The target is a GntR C-terminal domain-containing protein from Nocardia.

Target sequence: MSWADFHARTDILHTVLDRAAGGDIARNPADPKLFENLPELNRLFGGPDGVLLALRHRWDNHLTVKLDHALAQGKSARQVYAELAAEQPALRAILDSYDTEHLIHRPQVRALAG

Starting antibody Fv, numbered sequentially along each chain: VH: QVQLQESGPGLVKPSETLSLTCTVSGFGLFLQEWHWVRQAPGKGLEWLGVIDFFGSTFYNTPFTSRLTISVDTSKNQFSLKLSSVTAADTAVYYCARSGLDRGLHWGQGTLVTVSS VL: EIVLTQSPDFQSVTPKEKVTITCRASQSVGTSLHWYQQKPDQSPKLLIKHASTLASGIPSRFSGSGSGTDFTLTINSLEAEDAATYYCQQDGYGPETFGQGTKLEIK

Co-folded model of the target and the binder:
């Protein structure tokens, strides 16, 4: 991975999350314009599926960290889920609009998840 | 509130492998870049390398043969191994994160002394 | 590798004075330059990101300017707590690099 790829990868994820947070895409996160005009997307993520897997892993990682903390506080898993969804509404909206479960099992996308 | 805490042995013998772990609390590892930087006593800052959530790495040129940075998402940790150490590797080692805002946010630092 | 050269290496200053620290890059880094403060026995603390953006929680007496190869950190009215070593850092090109540091002491 070149140095330029670290910055380009992060910029792509930021752009996708920003698009899902506003405008017409916020009202329809399944809109294919979510991934439009991202010229390095295929090279860096292997396509939109790679971006969706990355977003799914962000959700899962953050939820796990919050659940570990919440056990000491007596919160339920449902309560923690609701709190994270409220904190990360654009992320949750994308993941609600796209079925990412099948992506976890694809070999090329699994390798990206590491 | 995000906190970074380095841990590992404070004393390592020459020729052995220096091994450190950075434990991240209050925030997941995703969408952040995770750095190791060191500072020899009385000296300036030396960037060692970076890892992203997917395990992709970039190492500073002098360390490409000796340095391994890794991530364990199940433990919310990332780690450093530096092989074949000498007294020149004695330093305070910092883990740090960078995100969409770029700048580095630093851990507490841990002193590692390489001595017989 | 991008070399960052800070000036001065050391400065002894009086409270309330304006202090200027420079950082020169061996080639353009655009605005991918950041400033840190490190007090004795402490971790570095982000002051300025992207050449000129004040980091969260940093007093407004700190400011940054510049782009390309020439960058400046300014402390407009120095306070005693500002005694520290200051570093510039670029992340526009890998490997990331730091300036050699500028140590400020209070008279």
């Amino acid at each position: 991975m070149s140095w330029a790829d670290f910055h380009a990868r992060t910029d792509i994820l930021h752009t996708v999350l920003d698009r899902a947070a506003g405008g017409d895409i916020a009202r329809n996160p399944a809109d294919p314009k979510l991934f439009e005009n991202l010229p390095e997307l295929n090279r860096l993520f292997g396509g939109p599926d790679g971006v969706l897997l990355a977003l799914r892993h962000r959700w899962d990682n953050h939820l796990t960290v919050k659940l570990d903390h919440a056990l000491a506080q007596g919160k339920s898993a449902r309560q923690v889920y609701a709190e994270l969804a409220a904190e990360q509404p654009a992320l949750r909206a994308i993941l609600d609009s796209y079925d990412t479960e099948h992506l976890i099992h694809r070999p090329q996308v699994r390798a990206l998840a590491g | 509130q995000v906190q970074l805490q380095e841990s590992g042995p404070g004393l390592v013998k020459p020729s052995e492998t220096l091994s450190l772990t950075c434990t991240v609390s209050g925030f997941g590892l995703f969408l952040q870049e995770w750095h190791w930087v060191r500072q020899a006593p009385g000296k300036g800052l030396e960037w060692l390398g970076v890892i992203d959530f997917f395990g992709s790495t970039f190492y500073n040129t002098p360390f490409t043969s000796r340095l391994t940075i890794s991530v364990d998402t199940s433990k919310n940790q990332f780690s450093l191994k530096l092989s074949s150490v000498t007294a020149a590797d004695t330093a305070v080692y910092y883990c740090a994160r960078s995100g969409l805002d770029r700048g580095l946010h630093w851990g507490q630092g841990t002193l590692v002394t390489v001595s017989s | 590798e991008i070399v960052l050269t800070q000036s001065p290496d050391f400065q002894s200053v009086t409270p309330k004075e304006k202090v200027t620290i420079t950082c020169r890059a061996s080639q353009s880094v655009g605005t991918s330059l950041h400033w840190y403060q490190q007090k004795p026995d402490q971790s570095p603390k982000l002051l300025i990101k992207h050449a000129s953006t004040l980091a969260s929680g940093i007093p407004s007496r700190f400011s940054g300017s510049g782009s390309g190869t020439d960058f400046t950190l300014t402390i407009n009215s120095l306070e005693a707590e500002d005694a520290a070593t200051y570093y510039c850092q670029q992340d526009g090109y890998g490997p990331e690099t730091f300036g050699q540091g500028t140590k400020l002491e209070i008279k």

Every structure and binding outcome here comes from computation, and none from experiment.

The first mutant is heavy G28V + heavy F30P + light G92Q. In the starting design, our initial template, heavy F30 lies against target A54, H57 and R58, its backbone hydrogen-bonded to R58, while both glycines only graze the target. Once these changes are made, the binder is predicted to grip more loosely. No reliable pose emerges. Proline removes the ring and constrains the backbone, making it a suspect, but the changes cannot be separated.

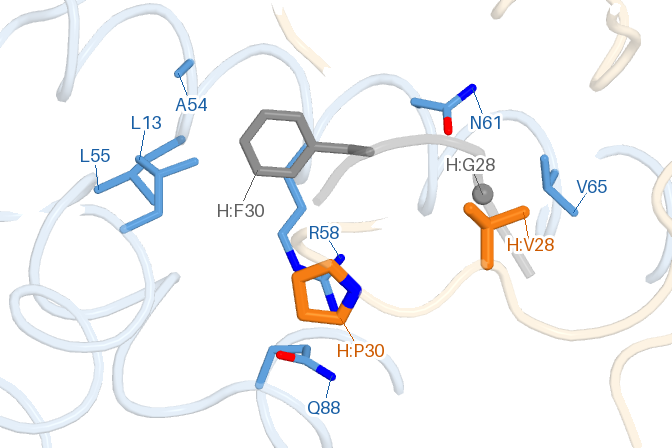
Heavy F30P + heavy G28V overlaid on the template's pose near target A54, R58 and N61, with old side chains gray, new ones orange and target residues blue. In every panel, a dashed line is a polar contact in that particular model; a bond that most other predictions lack is treated as absent in the text.

Heavy L100F changes a CDR-H3 leucine that touches target T10 and H14. The prediction classes it as affinity-neutral, so the template stays. The ring keeps H14 but loses T10, and heavy F30 slips off target A54. Extra bulk seems to buy nothing here.

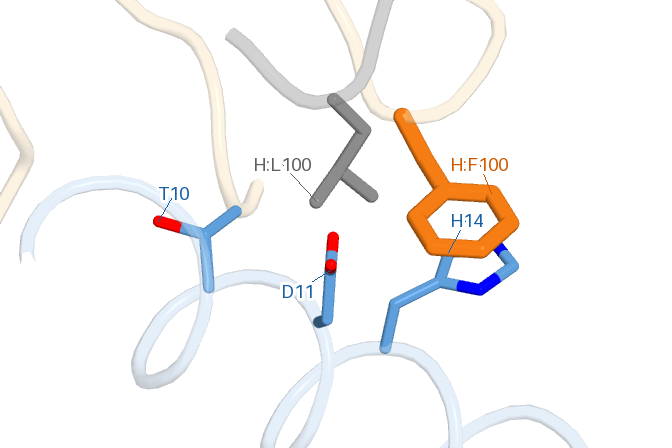
Heavy L100F beside target T10, D11 and H14.

Heavy F54H alters a CDR-H2 ring resting on target R9, A54 and L112. This mutant is modelled as about as good a binder as the template and is not kept. Histidine retains only R9, and heavy D52 loses its salt bridge to that arginine, suggesting that the lost contacts contribute little.

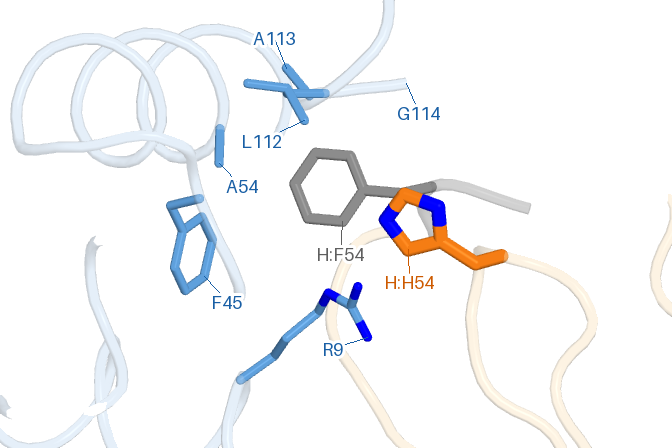
Heavy F54H with target R9, A54 and L112.

Heavy R102I replaces a CDR-H3 arginine that packs against and hydrogen-bonds to target H7 and forms a salt bridge with D11. Predicted affinity decreases relative to the template. There is no trustworthy pose, but isoleucine's side chain can make neither polar interaction, which probably explains the loss.

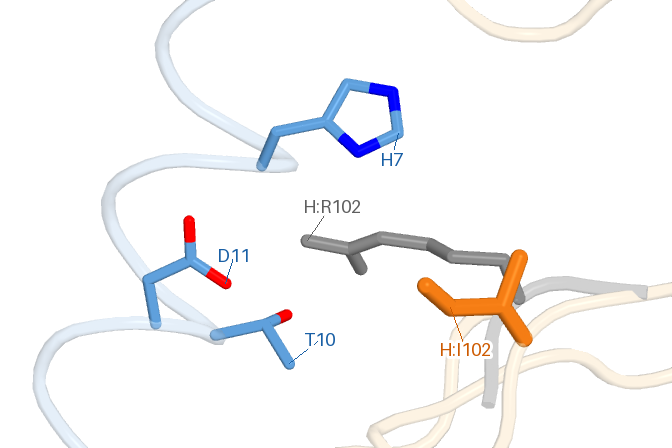
Heavy R102I overlaid on the template's pose near target H7, T10 and D11.

Heavy F27I changes a CDR-H1 phenylalanine leaning on target H62. With it, the binder is expected to hold about as tightly as the template, which stays. Isoleucine also reaches H62, so that contact apparently needs no ring. Elsewhere, heavy E33 loses touch with target F6.

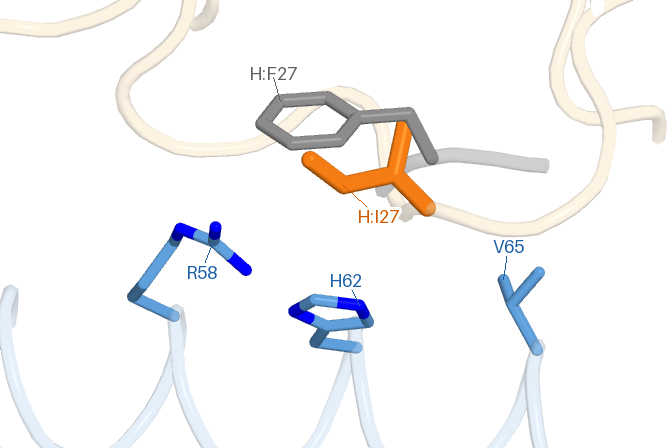
Heavy F27I near target R58, H62 and V65.

Heavy F27E puts an acid in place of that same ring against target H62. The computed classification is affinity-enhancing, and this becomes the template. Glutamate keeps H62 and forms a salt bridge with target R58, while heavy F30 gains target A113 and heavy L31 gains target A54 and L55. A complementary charge, which neither hydrophobic residue offers, may seat the loop better.

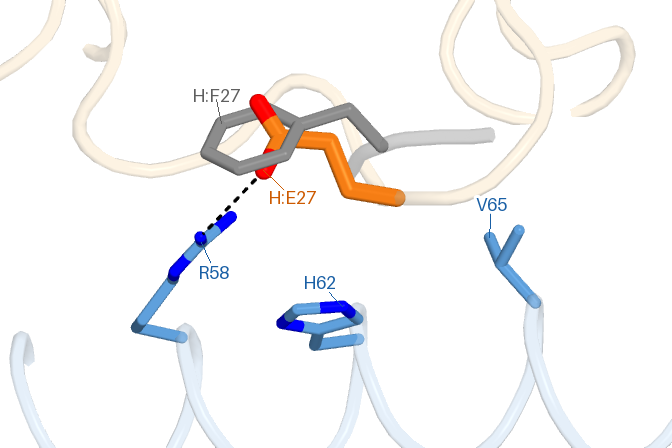
Heavy F27E near target R58, H62 and V65.

Next comes heavy S56N + light Y93F + light G94S. The CDR-H2 serine touches target M1 and F6, and both CDR-L3 residues just brush target W3. The mutant is predicted to be a better binder, and all three changes are carried forward. Heavy N56 keeps M1, light F93 remains peripheral, and light S94 now packs against W3. Heavy F58 gains target S2 and F6, and heavy N76 gains target V65, though heavy F54 loses target F45. Closer packing around the target's N-terminus is a plausible reason, but no single change can take the credit.

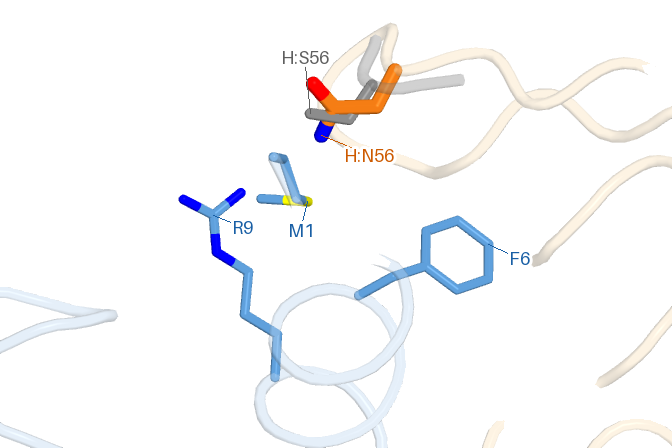
Heavy S56N with target M1, F6 and R9.

Light G92Y adds a ring to a CDR-L3 position whose backbone now hydrogen-bonds to target W3. Predicted affinity roughly matches the template's, and glycine stays. The bond survives, probably because it needs no particular side chain. New contacts from heavy F54 to target A113 and from heavy R102 to the backbone of target H7 bring no evident benefit.

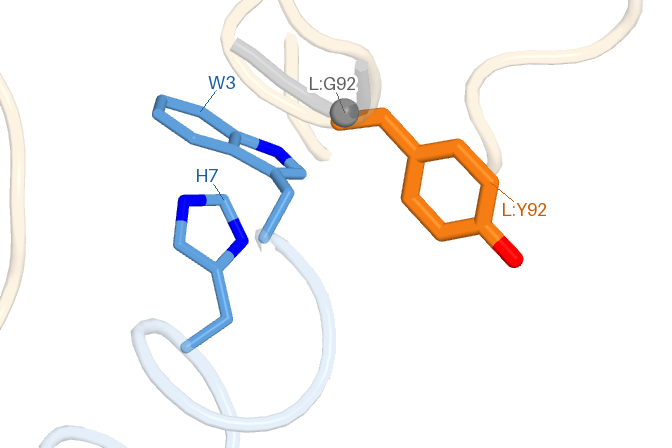
Light G92Y beside target W3 and H7.

Heavy L100R puts a charge where leucine now nestles against target T10, L13 and H14. Once it is made, the modelled grip is looser than the template's. Arginine keeps H14 and pairs with target D18 but leaves T10 and L13, and CDR-H1 loses backbone hydrogen bonds to target R58 and N61. The salt bridge apparently cannot repay the disturbed fit.

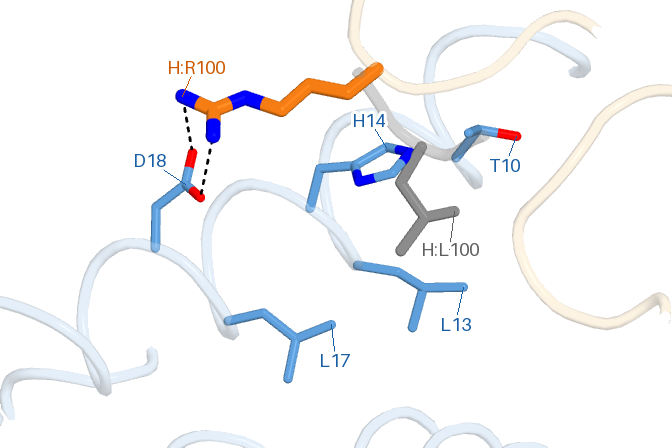
Heavy L100R with target T10, L13, H14 and D18.

Heavy V50M lengthens a CDR-H2 valine tucked against target W3 and F6. It is classed as strongly affinity-reducing in the prediction. The complex cannot be placed with confidence, but methionine may simply be too long for the space beside those rings.

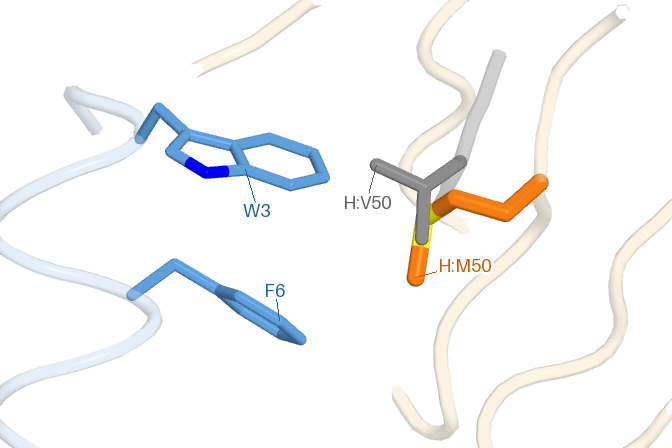
Heavy V50M beside target W3 and F6.

Heavy R102Y returns to the arginine holding target H7 and D11. The mutant is expected to be a worse binder than the template. Yet tyrosine packs against target H7, T10 and D11 and hydrogen-bonds to D11 and the H7 backbone. Heavy D52 gains a salt bridge to target R9, while light D91 loses its bond to H7. Together with the isoleucine result, this suggests that the positive charge facing D11 matters.

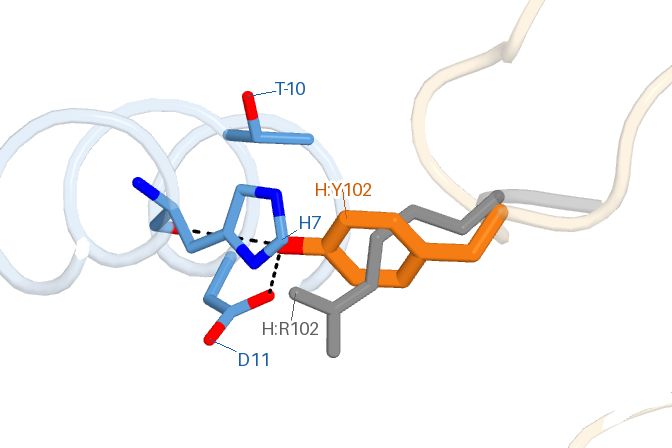
Heavy R102Y with target H7, T10 and D11.

In heavy F58I + heavy R102K + light S94F, the outgoing phenylalanine covers target S2, W3 and F6, the arginine holds H7 and D11, and the serine touches W3. Computed affinity falls far below the template's. No dependable pose is available. Reshaping both neighbors of W3 could spoil its fit, and lysine's own effect remains unknown.

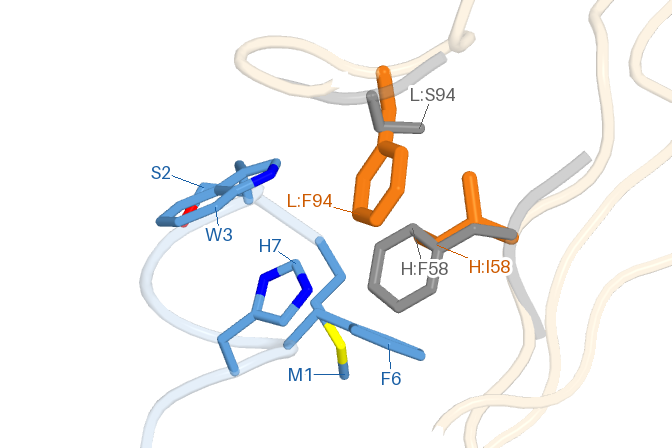
Heavy F58I + light S94F around target S2, W3 and F6.

Heavy E27G + heavy F54E + heavy F58Y changes the glutamate on target R58 and H62, the ring on R9 and L112, and the ring on S2, W3 and F6. With these in place, the binder is predicted to grip far more loosely. Its pose is uncertain, so contacts cannot explain the drop, though giving up both a charge pair and hydrophobic packing could be costly.

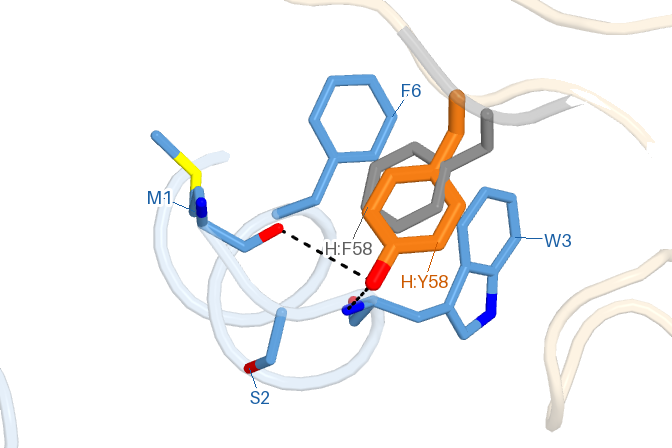
Heavy F58Y near target M1, S2, W3 and F6.

Heavy G28S + heavy F54E + heavy L100R replaces a glycine whose backbone bonds to target R58, the ring on R9 and L112, and the leucine on T10, L13 and H14. The predicted class is affinity-reducing. Serine hydrogen-bonds to target N61 and touches H62, glutamate pairs with R9, and arginine with D18. However, heavy G26, E27 and L29 lose contacts with target H62 or N61. Again, new salt bridges seem not to offset lost packing, and heavy L100R is already unfavorable alone.

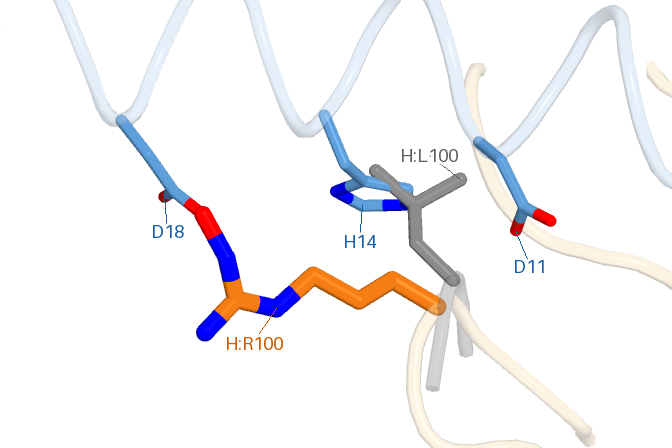
Heavy L100R near target D11, H14 and D18, with the template overlaid on the mutant's pose.

Heavy E33H changes a CDR-H1 glutamate that touches target F6 and hydrogen-bonds to T10. The mutant is modelled as a better binder and becomes the template. Histidine packs against both residues, and heavy F54 gains target A113, although light D91 lets go of target H7. A largely neutral ring probably suits the surface beside F6 better than a carboxylate, which is costly to bury.

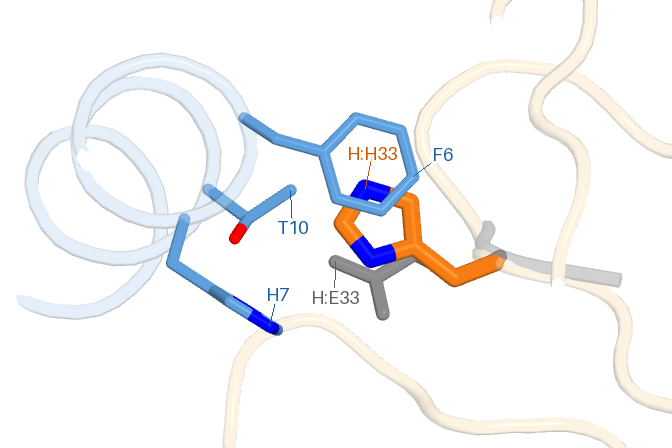
Heavy E33H with target F6, H7 and T10.

The best design of the series is therefore heavy F27E + heavy E33H + heavy S56N + light Y93F + light G94S. It has a confidently modelled interface and is predicted to bind far better than the start.

Its sequence: VH: QVQLQESGPGLVKPSETLSLTCTVSGEGLFLQHWHWVRQAPGKGLEWLGVIDFFGNTFYNTPFTSRLTISVDTSKNQFSLKLSSVTAADTAVYYCARSGLDRGLHWGQGTLVTVSS VL: EIVLTQSPDFQSVTPKEKVTITCRASQSVGTSLHWYQQKPDQSPKLLIKHASTLASGIPSRFSGSGSGTDFTLTINSLEAEDAATYYCQQDGFSPETFGQGTKLEIK

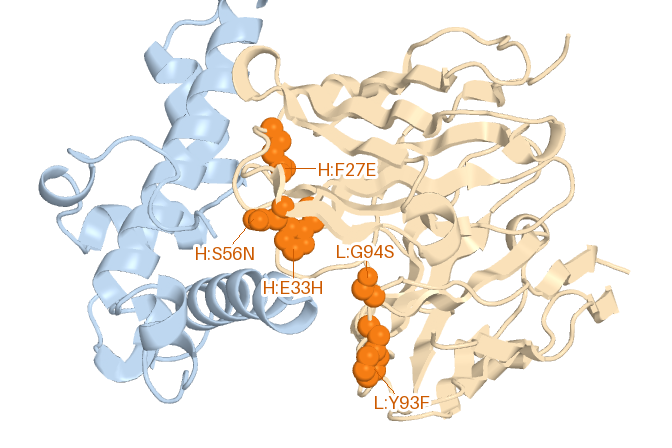
The whole final complex, with the target pale blue, the binder pale orange and side chains that differ from the start as orange spheres.

The predictions favor a snug fit around target W3 and F6, built from heavy W47, a compact valine at heavy 50, phenylalanine at heavy 58 and histidine rather than glutamate at heavy 33. Heavy N56 and light S94 join this patch, though they are favored only as a set with light F93. Further along the target helix, the preference is for leucine at heavy 100 against T10, L13 and H14, and arginine at heavy 102 against H7 and D11.

The target stretch from A54 to H62 is held by hydrophobic heavy F30 and L31 and by CDR-H1 backbone hydrogen bonds. Glutamate is favored at heavy 27, although its salt bridge to target R58 is absent from the final model. Heavy 54 tolerates histidine, heavy 100 phenylalanine and light 92 tyrosine, all without gain. The predictions argue against methionine at heavy 50, against removing the charge at heavy 102, and against trading the packing at heavy 100 for a salt bridge.